Reshaping a minibinder for the Methanothermobacter manganese transport regulator

The starting design is a 66-residue, three-helix minibinder set against the manganese transport regulator of Methanothermobacter. Its first helix lays phenylalanines and leucines on a hydrophobic surface, the other two helices cover adjoining residues, and salt bridges reach two target arginines.

Target sequence: MELTRSMENYLETLYRLSSHGIVKTSDLSSRMNVRPSSVTQMLKRLHEMGLVIYHPYLGAELTDEGREIAEMVLRRHMILECFFHNVLGMDLDSSYEEASRMKHELFRETELALMRYLRNPARCPHGIPIP

Starting binder: KFNLQKFLERFIKLLKKESDDDDSERREKAIDKLEKAVDALKEFKKKNGGDGDDFEDEIKAIKKAN

Predicted structure:
Amino acid sequence: MELTRSMENYLETLYRLSSHGIVKTSDLSSRMNVRPSSVTQMLKRLHEMGLVIYHPYLGAELTDEGREIAEMVLRRHMILECFFHNVLGMDLDSSYEEASRMKHELFRETELALMRYLRNPARCPHGIPIP
Amino acid sequence: KFNLQKFLERFIKLLKKESDDDDSERREKAIDKLEKAVDALKEFKKKNGGDGDDFEDEIKAIKKAN
């Protein structure tokens, strides 16, 4: 299954917002700064792919498969944040944004090598647990 | 086999292609940091026989340069 960068961003955002349930379309629209119609279109596509359960008039929740992908994307984002911030000395905002661009390009071996070098950090530079 | 230098060079290339962004100053600073890291890795490899692939030693060289 080939995922676009946009699809991976949606899955990560769903994971970050889904503490205990369904994530509202309006919350995704606000967090990602995209139109509600674009959010709905993407959620329906992710639903067709088996990665979310779309609830009309309410929002969406991750399936088990969608959650696994979201956790992988988030882990890669946070590992890159640690690298950019703790190794390259980039500020927190730059580390987050540039890691967000690069997370889609990270291979599993690269992810594991960086994690090992960073001594398996439990949290990103913002203090949030790495999944 | 993971190659940290090639990884960083790929990232620099990707950042340079995103020219139509309001964050050009932030991106240029990130590119500068990445280019310095690549330069540090090249210097490290010259001193260590060209096959230096100890990931921790490479990262230490980057940290020392930054």

Every structure here, and every gain, loss or tie in binding, is computed rather than measured. Each variant carries swaps in the binder and is compared with the current lead, the best design so far, from which it is made.

1. Binder A30 rests on target M90 and E98, K33 touches target M90 and hydrogen-bonds to the L88 backbone, and I59 lies against target V87 and Y117. Will A30->I + K33->Y + I59->Y let the binder engage the target more strongly? Result: No, less strongly, by prediction. The variant has no reliable placement. All three side chains gain bulk, so crowding is a possible cause.

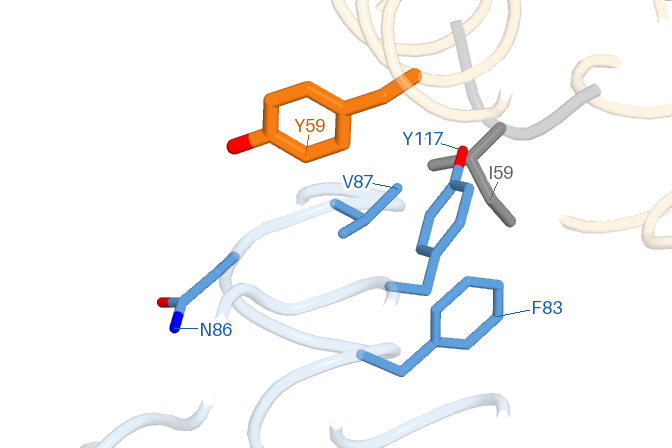
I59->Y beside target F83, N86, V87 and Y117, with the old side chain gray, the new one orange and target residues blue. These views use one predicted model apiece and draw its polar contacts as dashes; only those that persist from model to model count as bonds in the text.

2. In the first helix, F7 contacts target M102, L106 and T110, while loop residue D23 grazes target R101. Is binding preserved in the F7->L + D23->N variant? Result: Preserved and improved in the model, making this the current lead. The smaller L7 keeps only target T110, N23 has no lasting contact, and K33 picks up target G89. These contacts do not readily explain the gain.

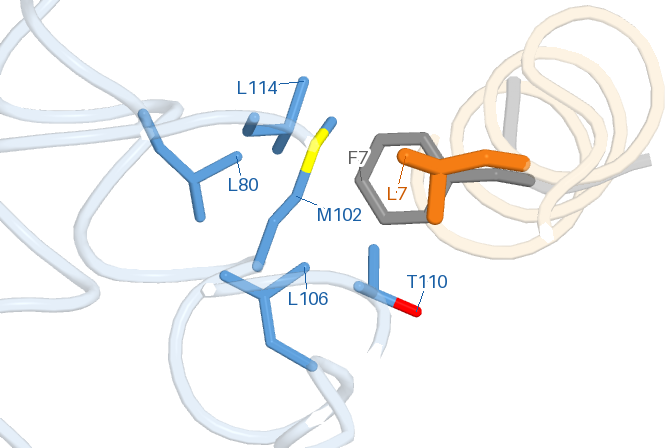
F7->L among target L80, M102, L106, T110 and L114.

3. Binder L4 touches target F83. In the third helix, E56 forms a salt bridge with target R119 and K63 leans on target V87. Should L4->K + E56->N + K63->R be a priority when choosing binders to make? Result: No, predicted binding falls sharply. The binder's position becomes uncertain. Putting a charge beside a phenyl ring and removing the arginine's acidic partner may both contribute.

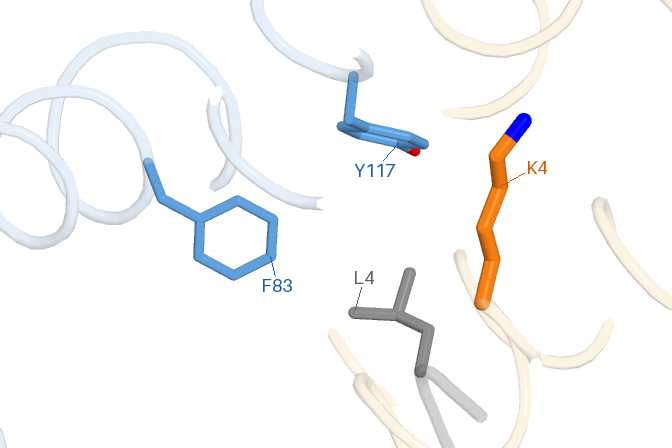
L4->K near target F83 and Y117.

4. Binder L8 sits on target F83, R27 lies near the likewise positive target R101, and F55 contacts target R116 and Y117. Is L8->Y + R27->K + F55->E tolerated without loss of affinity? Result: No, much of the predicted affinity is lost. No dependable arrangement emerges. Tyrosine may be too large for the leucine's place, and glutamate may be a poor substitute for a packed ring.

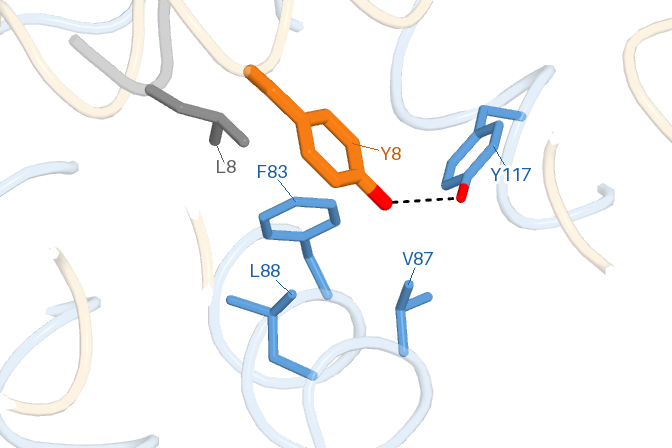
L8->Y near target F83, V87, L88 and Y117.

5. Binder K33 hydrogen-bonds to the target's L88 backbone and lies along G89 and M90, while E56 pairs with target R119. Would K33->L + E56->W make binding worse or better? Result: Far worse, as modelled. L33 retains only target M90, W56 rests on target R119, and binder D21 loses its salt bridge to target R101. Nonpolar contact apparently cannot replace the lost polar interactions.

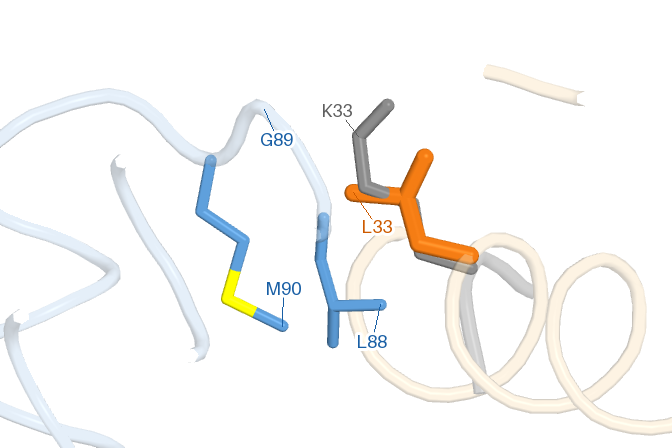
K33->L beside target L88, G89 and M90.

6. In the first helix, F11 nestles among target L80, F84, M102 and L106, and L14 touches target M102 and E105. Will F11->M + L14->K strengthen engagement? Result: No, predicted binding weakens. M11 reaches only target M102. K14 forms a salt bridge with target E105 but leaves M102, and the D21 bridge to target R101 disappears. The new charge pair probably fails to repay these losses.

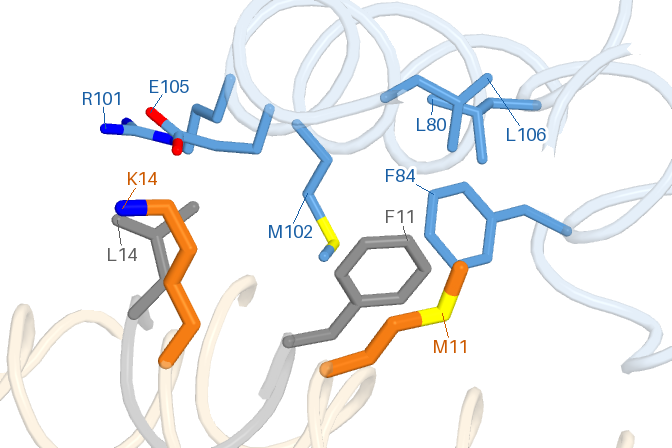
F11->M + L14->K among target L80, F84, R101, M102, E105 and L106.

7. At opposite ends of the first helix, L4 meets target F83 and D21 pairs with target R101. Is binding preserved with L4->Y + D21->T? Result: No, it is predicted to be greatly reduced. The model settles on no clear pose. Threonine cannot form the salt bridge and tyrosine may fit poorly, but their effects cannot be separated.

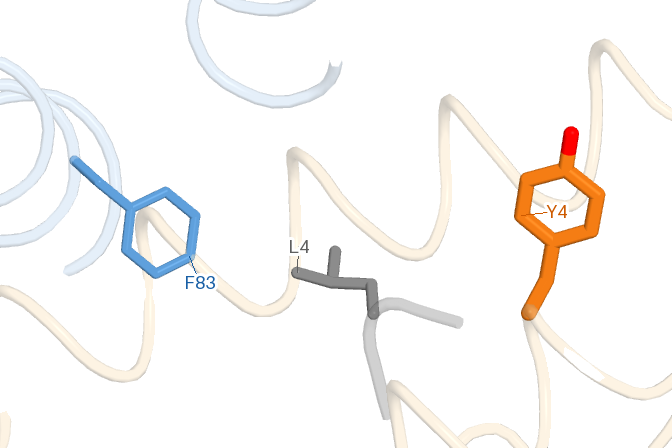
L4->Y near target F83, with the variant laid onto the earlier design's pose.

8. Binder F2 covers target T110 and A113, L34 contacts target L88, and K63 touches target V87. Does F2->K + L34->A + K63->R deserve priority? Result: No, computed binding drops steeply. The new contacts are uncertain, though giving up two sizeable hydrophobic side chains is a plausible cause.

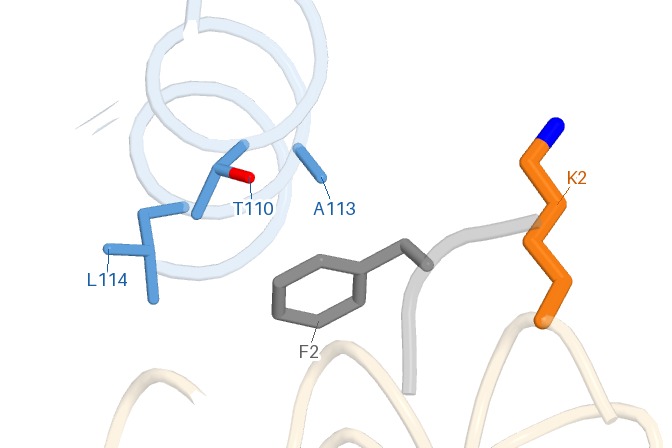
F2->K near target T110, A113 and L114, with the variant laid onto the earlier design's pose.

9. Binder D22 has no stable contact, loop residue R27 holds its positive charge near target R101, and the terminal N66 brushes target L88. Is D22->K + R27->S + N66->Q tolerated without loss of affinity? Result: Yes, predicted affinity even improves, and this becomes the current lead. S27 hydrogen-bonds to target R101, which loses its bridge to binder D21. Q66 and K33 settle against target L88, while K22 stays free. Relief of charge repulsion and added packing may both help.

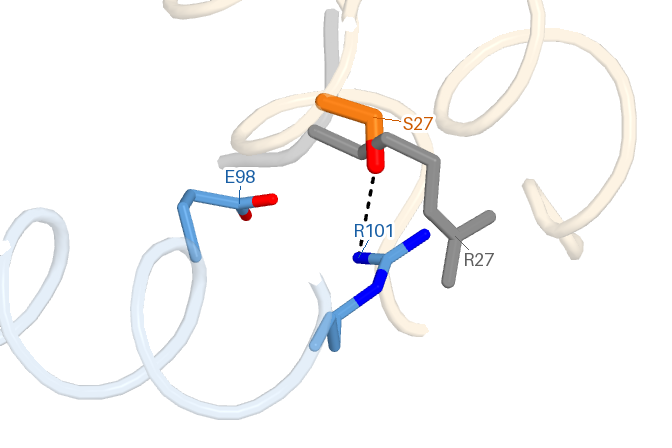
R27->S beside target E98 and R101.

10. In the second helix, L34 contacts target F84 and L88, and A37 just reaches that same leucine. In the third, F55 rests on target Y117. Would L34->M + A37->K + F55->Y make binding worse or better? Result: Much worse, by prediction. No trustworthy pose is found. One possibility is that a long, charged lysine does not fit where alanine faces the target's leucine.

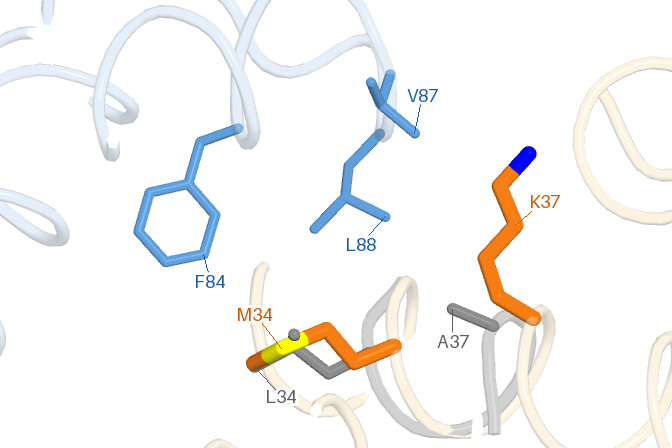
L34->M + A37->K near target F84, V87 and L88.

11. Binder F2 lies on target T110, A113 and Y117, N23 grazes target R101, and K33 contacts target L88 and M90 while bonding to the L88 backbone. Will F2->M + N23->W + K33->Q tighten the binder's hold? Result: No, the modelled hold is far weaker. M2 trades packing for a backbone hydrogen bond to target Y117, W23 finds no steady partner, and Q33 touches target L88 without the hydrogen bond. Binder L4 and R10 gain hydrogen bonds, but I59 leaves target Y117, suggesting a shift to a poorer fit.

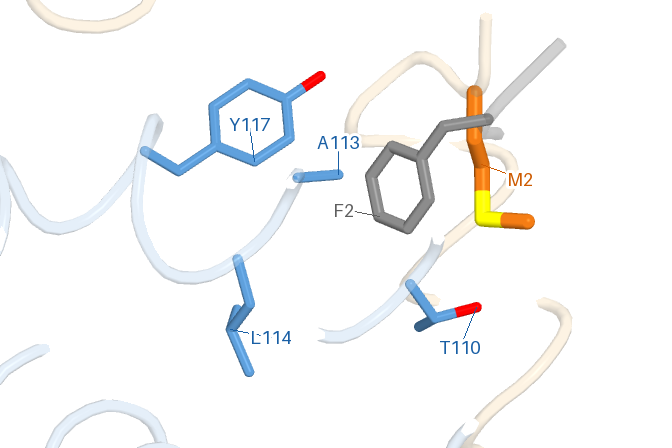
F2->M near target T110, A113, L114 and Y117.

12. Binder L14 touches target M102 and E105, E18 pairs with target R5, and L34 meets target F84 and L88. Is binding preserved with L14->V + E18->D + L34->A? Result: No, predicted binding is reduced. V14 keeps only target M102, D18 loses the salt bridge, A34 scarcely reaches target L88, and K33 loses its bond to the target backbone. The shorter side chains probably lack the necessary reach.

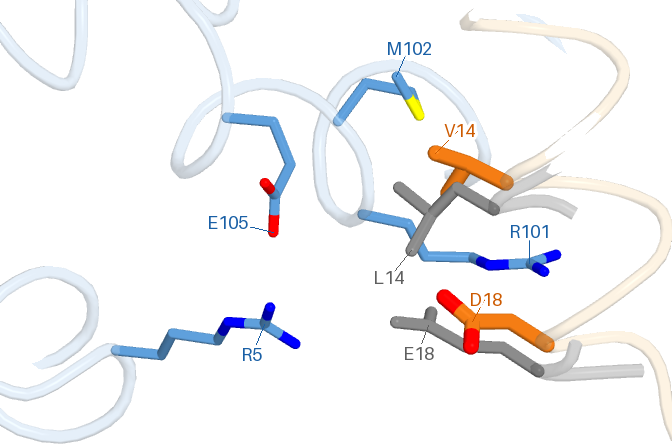
L14->V + E18->D near target R5, R101, M102 and E105.

13. Binder L14 lies against target M102 and E105, while K60 in the third helix has no regular target partner. Should L14->F + K60->E be prioritized? Result: Yes, computed binding rises, and the variant becomes the current lead. F14 spans target R101, M102 and E105, although F2 slips off target T110. E60 stays clear of the target, so the broad ring is the likelier contributor, though it is not tested alone.

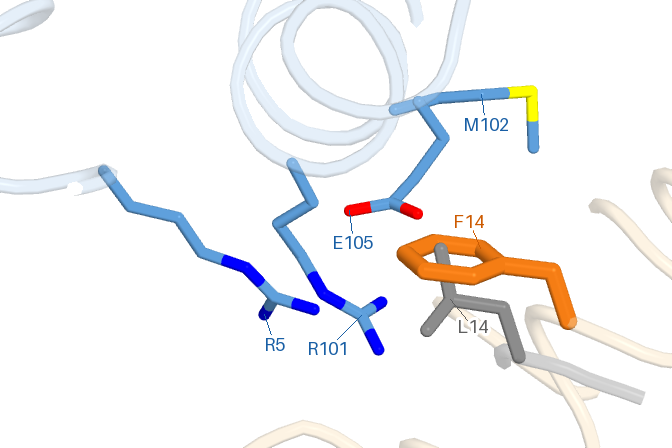
L14->F near target R5, R101, M102 and E105.

14. Binder L7 contacts target T110 and L114, F11 contacts target L80, M102 and L106, and F55 contacts target R116 and Y117. Is L7->F + F11->M + F55->P tolerated without loss of affinity? Result: Yes, modelled affinity improves, and all three swaps enter the current lead. The restored F7 adds target L106, M11 sits on target F84 and M102, and P55 keeps target Y117. F2 regains target T110, R26 leans on target R101, and S27 hydrogen-bonds to target E98. Read with variants 2 and 6, this hints that positions 7 and 11, a helical turn apart, do best with one ring between them. Proline may also suit the start of the third helix.

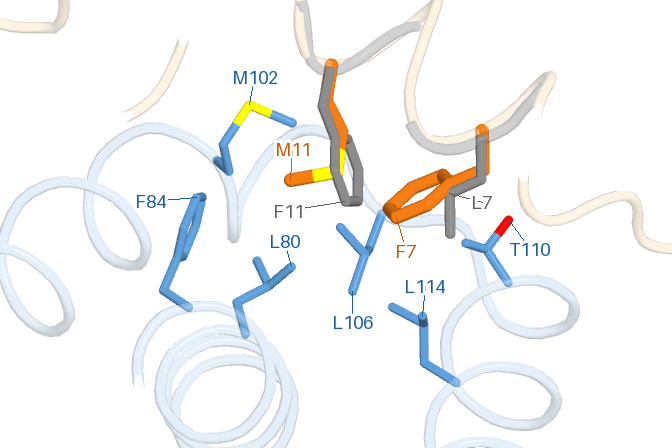
F11->M + L7->F among target L80, F84, M102, L106, T110 and L114.

15. In the first helix, L15 touches target M102, while K64 in the third makes no lasting contact. Would L15->F + K64->A make binding worse or better? Result: Neither, by prediction, so the current lead stays. F15 reaches target F84 and E98 as well as M102, and A64 remains off the interface. Wider contact brings no evident benefit here.

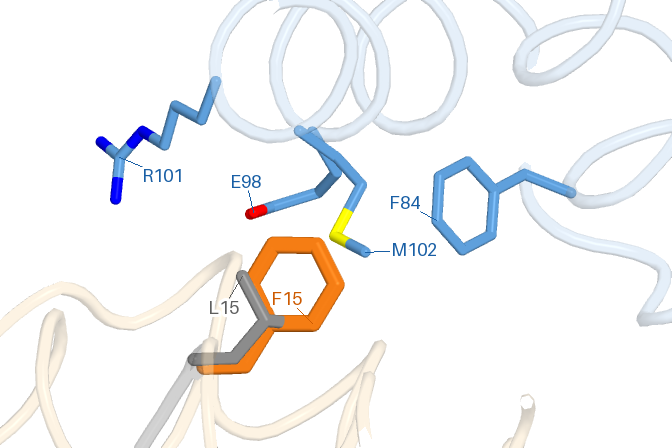
L15->F near target F84, E98, R101 and M102.

16. Binder M11 rests on target F84 and M102, and I59 on target V87 and Y117. Will M11->Y + I59->S let the binder engage more strongly? Result: No, far less strongly in the model. Y11 keeps only target M102, S59 hardly reaches its neighbours, and L15 loses target M102. Serine probably leaves a hydrophobic patch uncovered, and a second ring beside binder F7 may disturb the first helix's fit.

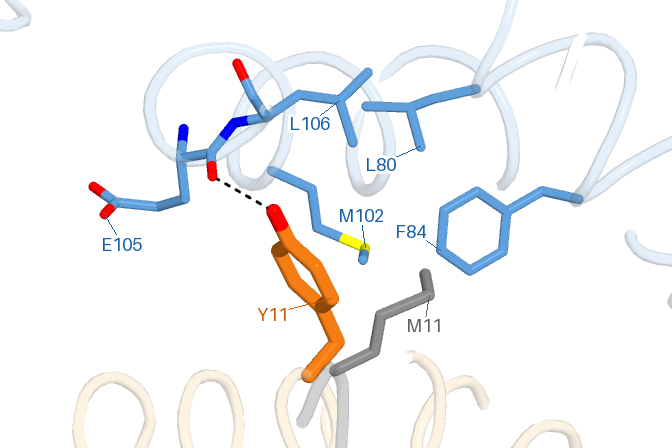
M11->Y among target L80, F84, M102, E105 and L106.

17. Binder L15 contacts target M102, and K63 lies against target V87. Is binding preserved with L15->F + K63->M? Result: Yes, predicted binding is essentially preserved, and the current lead is unchanged. F15 again adds target F84 and E98, M63 keeps target V87, and F2 loses target T110. Methionine presumably does the same job as lysine's hydrocarbon stem.

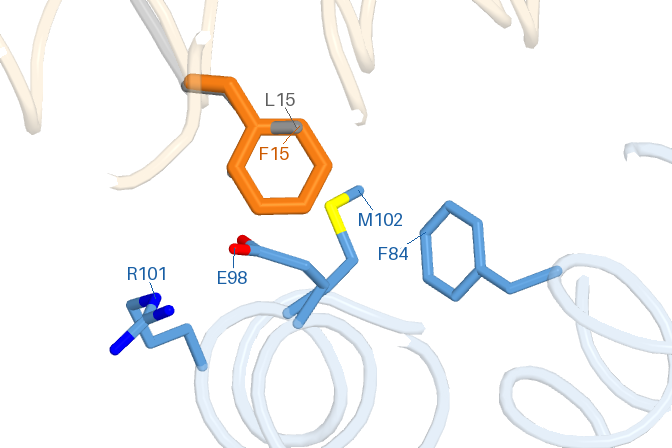
L15->F beside target F84, E98, R101 and M102.

18. Binder Q5 in the first helix has no steady partner, while L15 and K63 touch target M102 and V87 respectively. Is Q5->L + L15->F + K63->M worth prioritizing? Result: Not particularly, since computed binding is about the same, and the swaps are not kept. L5 stays off the target, and F15 and M63 sit as in variant 17. F7 gains target M102 and M11 gains target F83, while E58 stops packing against target Y117, so small changes may cancel.

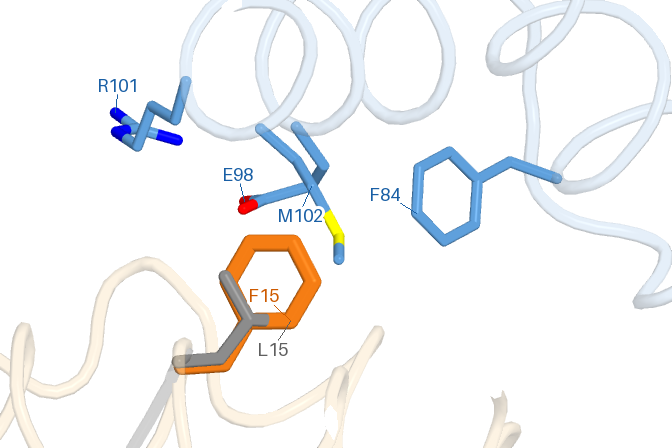
L15->F with target F84, E98, R101 and M102.

19. Binder P55 rests on target Y117, L15 on target M102, and K63 on target V87. Is L15->F + P55->N + K63->M tolerated without loss of affinity? Result: No, predicted affinity falls. N55 touches and hydrogen-bonds to target Y117, and M63 keeps target V87. F15 meets target F84 and E98 but not M102, K33 loses its bond to the target backbone, and E58 no longer packs against target Y117. Only P55->N separates this from variant 17, which implicates that swap. Proline's rigidity may matter more than an added hydrogen bond.

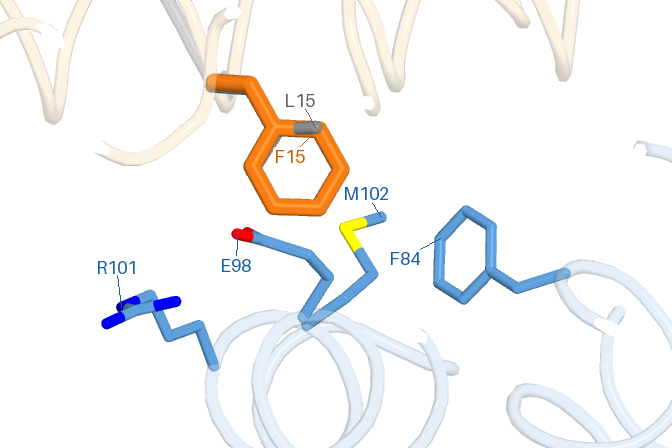
L15->F among target F84, E98, R101 and M102.

The best design overall is variant 14, predicted to bind far better than the start and with a confidently modelled interface. It carries F11->M + L14->F + D22->K + D23->N + R27->S + F55->P + K60->E + N66->Q, with position 7 back at phenylalanine.

Final binder: KFNLQKFLERMIKFLKKESDDKNSERSEKAIDKLEKAVDALKEFKKKNGGDGDDPEDEIEAIKKAQ

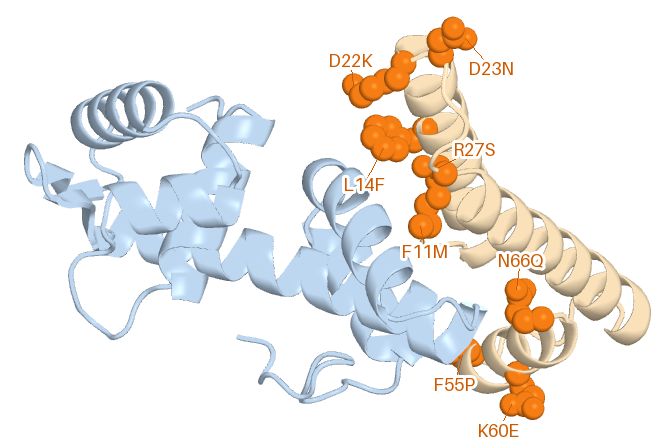
The final complex, with the target pale blue, the binder pale orange and side chains that differ from the start as orange spheres.

For this target, the predictions favor a well-fitted hydrophobic face, though grouped swaps leave most individual preferences inferred. Binder F2, L4, F7, L8, M11, F14 and L15 cover the surface formed by target F83, F84, M102, L106, T110, L114 and Y117. Phenylalanine is favored at 2 and 14, leucine at 4 and 8, and a single ring between 7 and 11, while 15 accepts leucine or phenylalanine. Around target V87, L88 and Y117, the models prefer aliphatic L34 and I59, proline at 55, and lysine or methionine at 63, with binder A30 and A37 left small.

The favored polar contacts are binder K33 to the target's L88 backbone, E18 and E56 to target R5 and R119, and a small, neutral S27 near target E98 and R101. The predictions argue against putting charges on the hydrophobic face, trimming its side chains to alanine or serine, or trading these polar contacts for bulk. Every variant that introduces a tyrosine also fares worse in the models, although none tests it alone.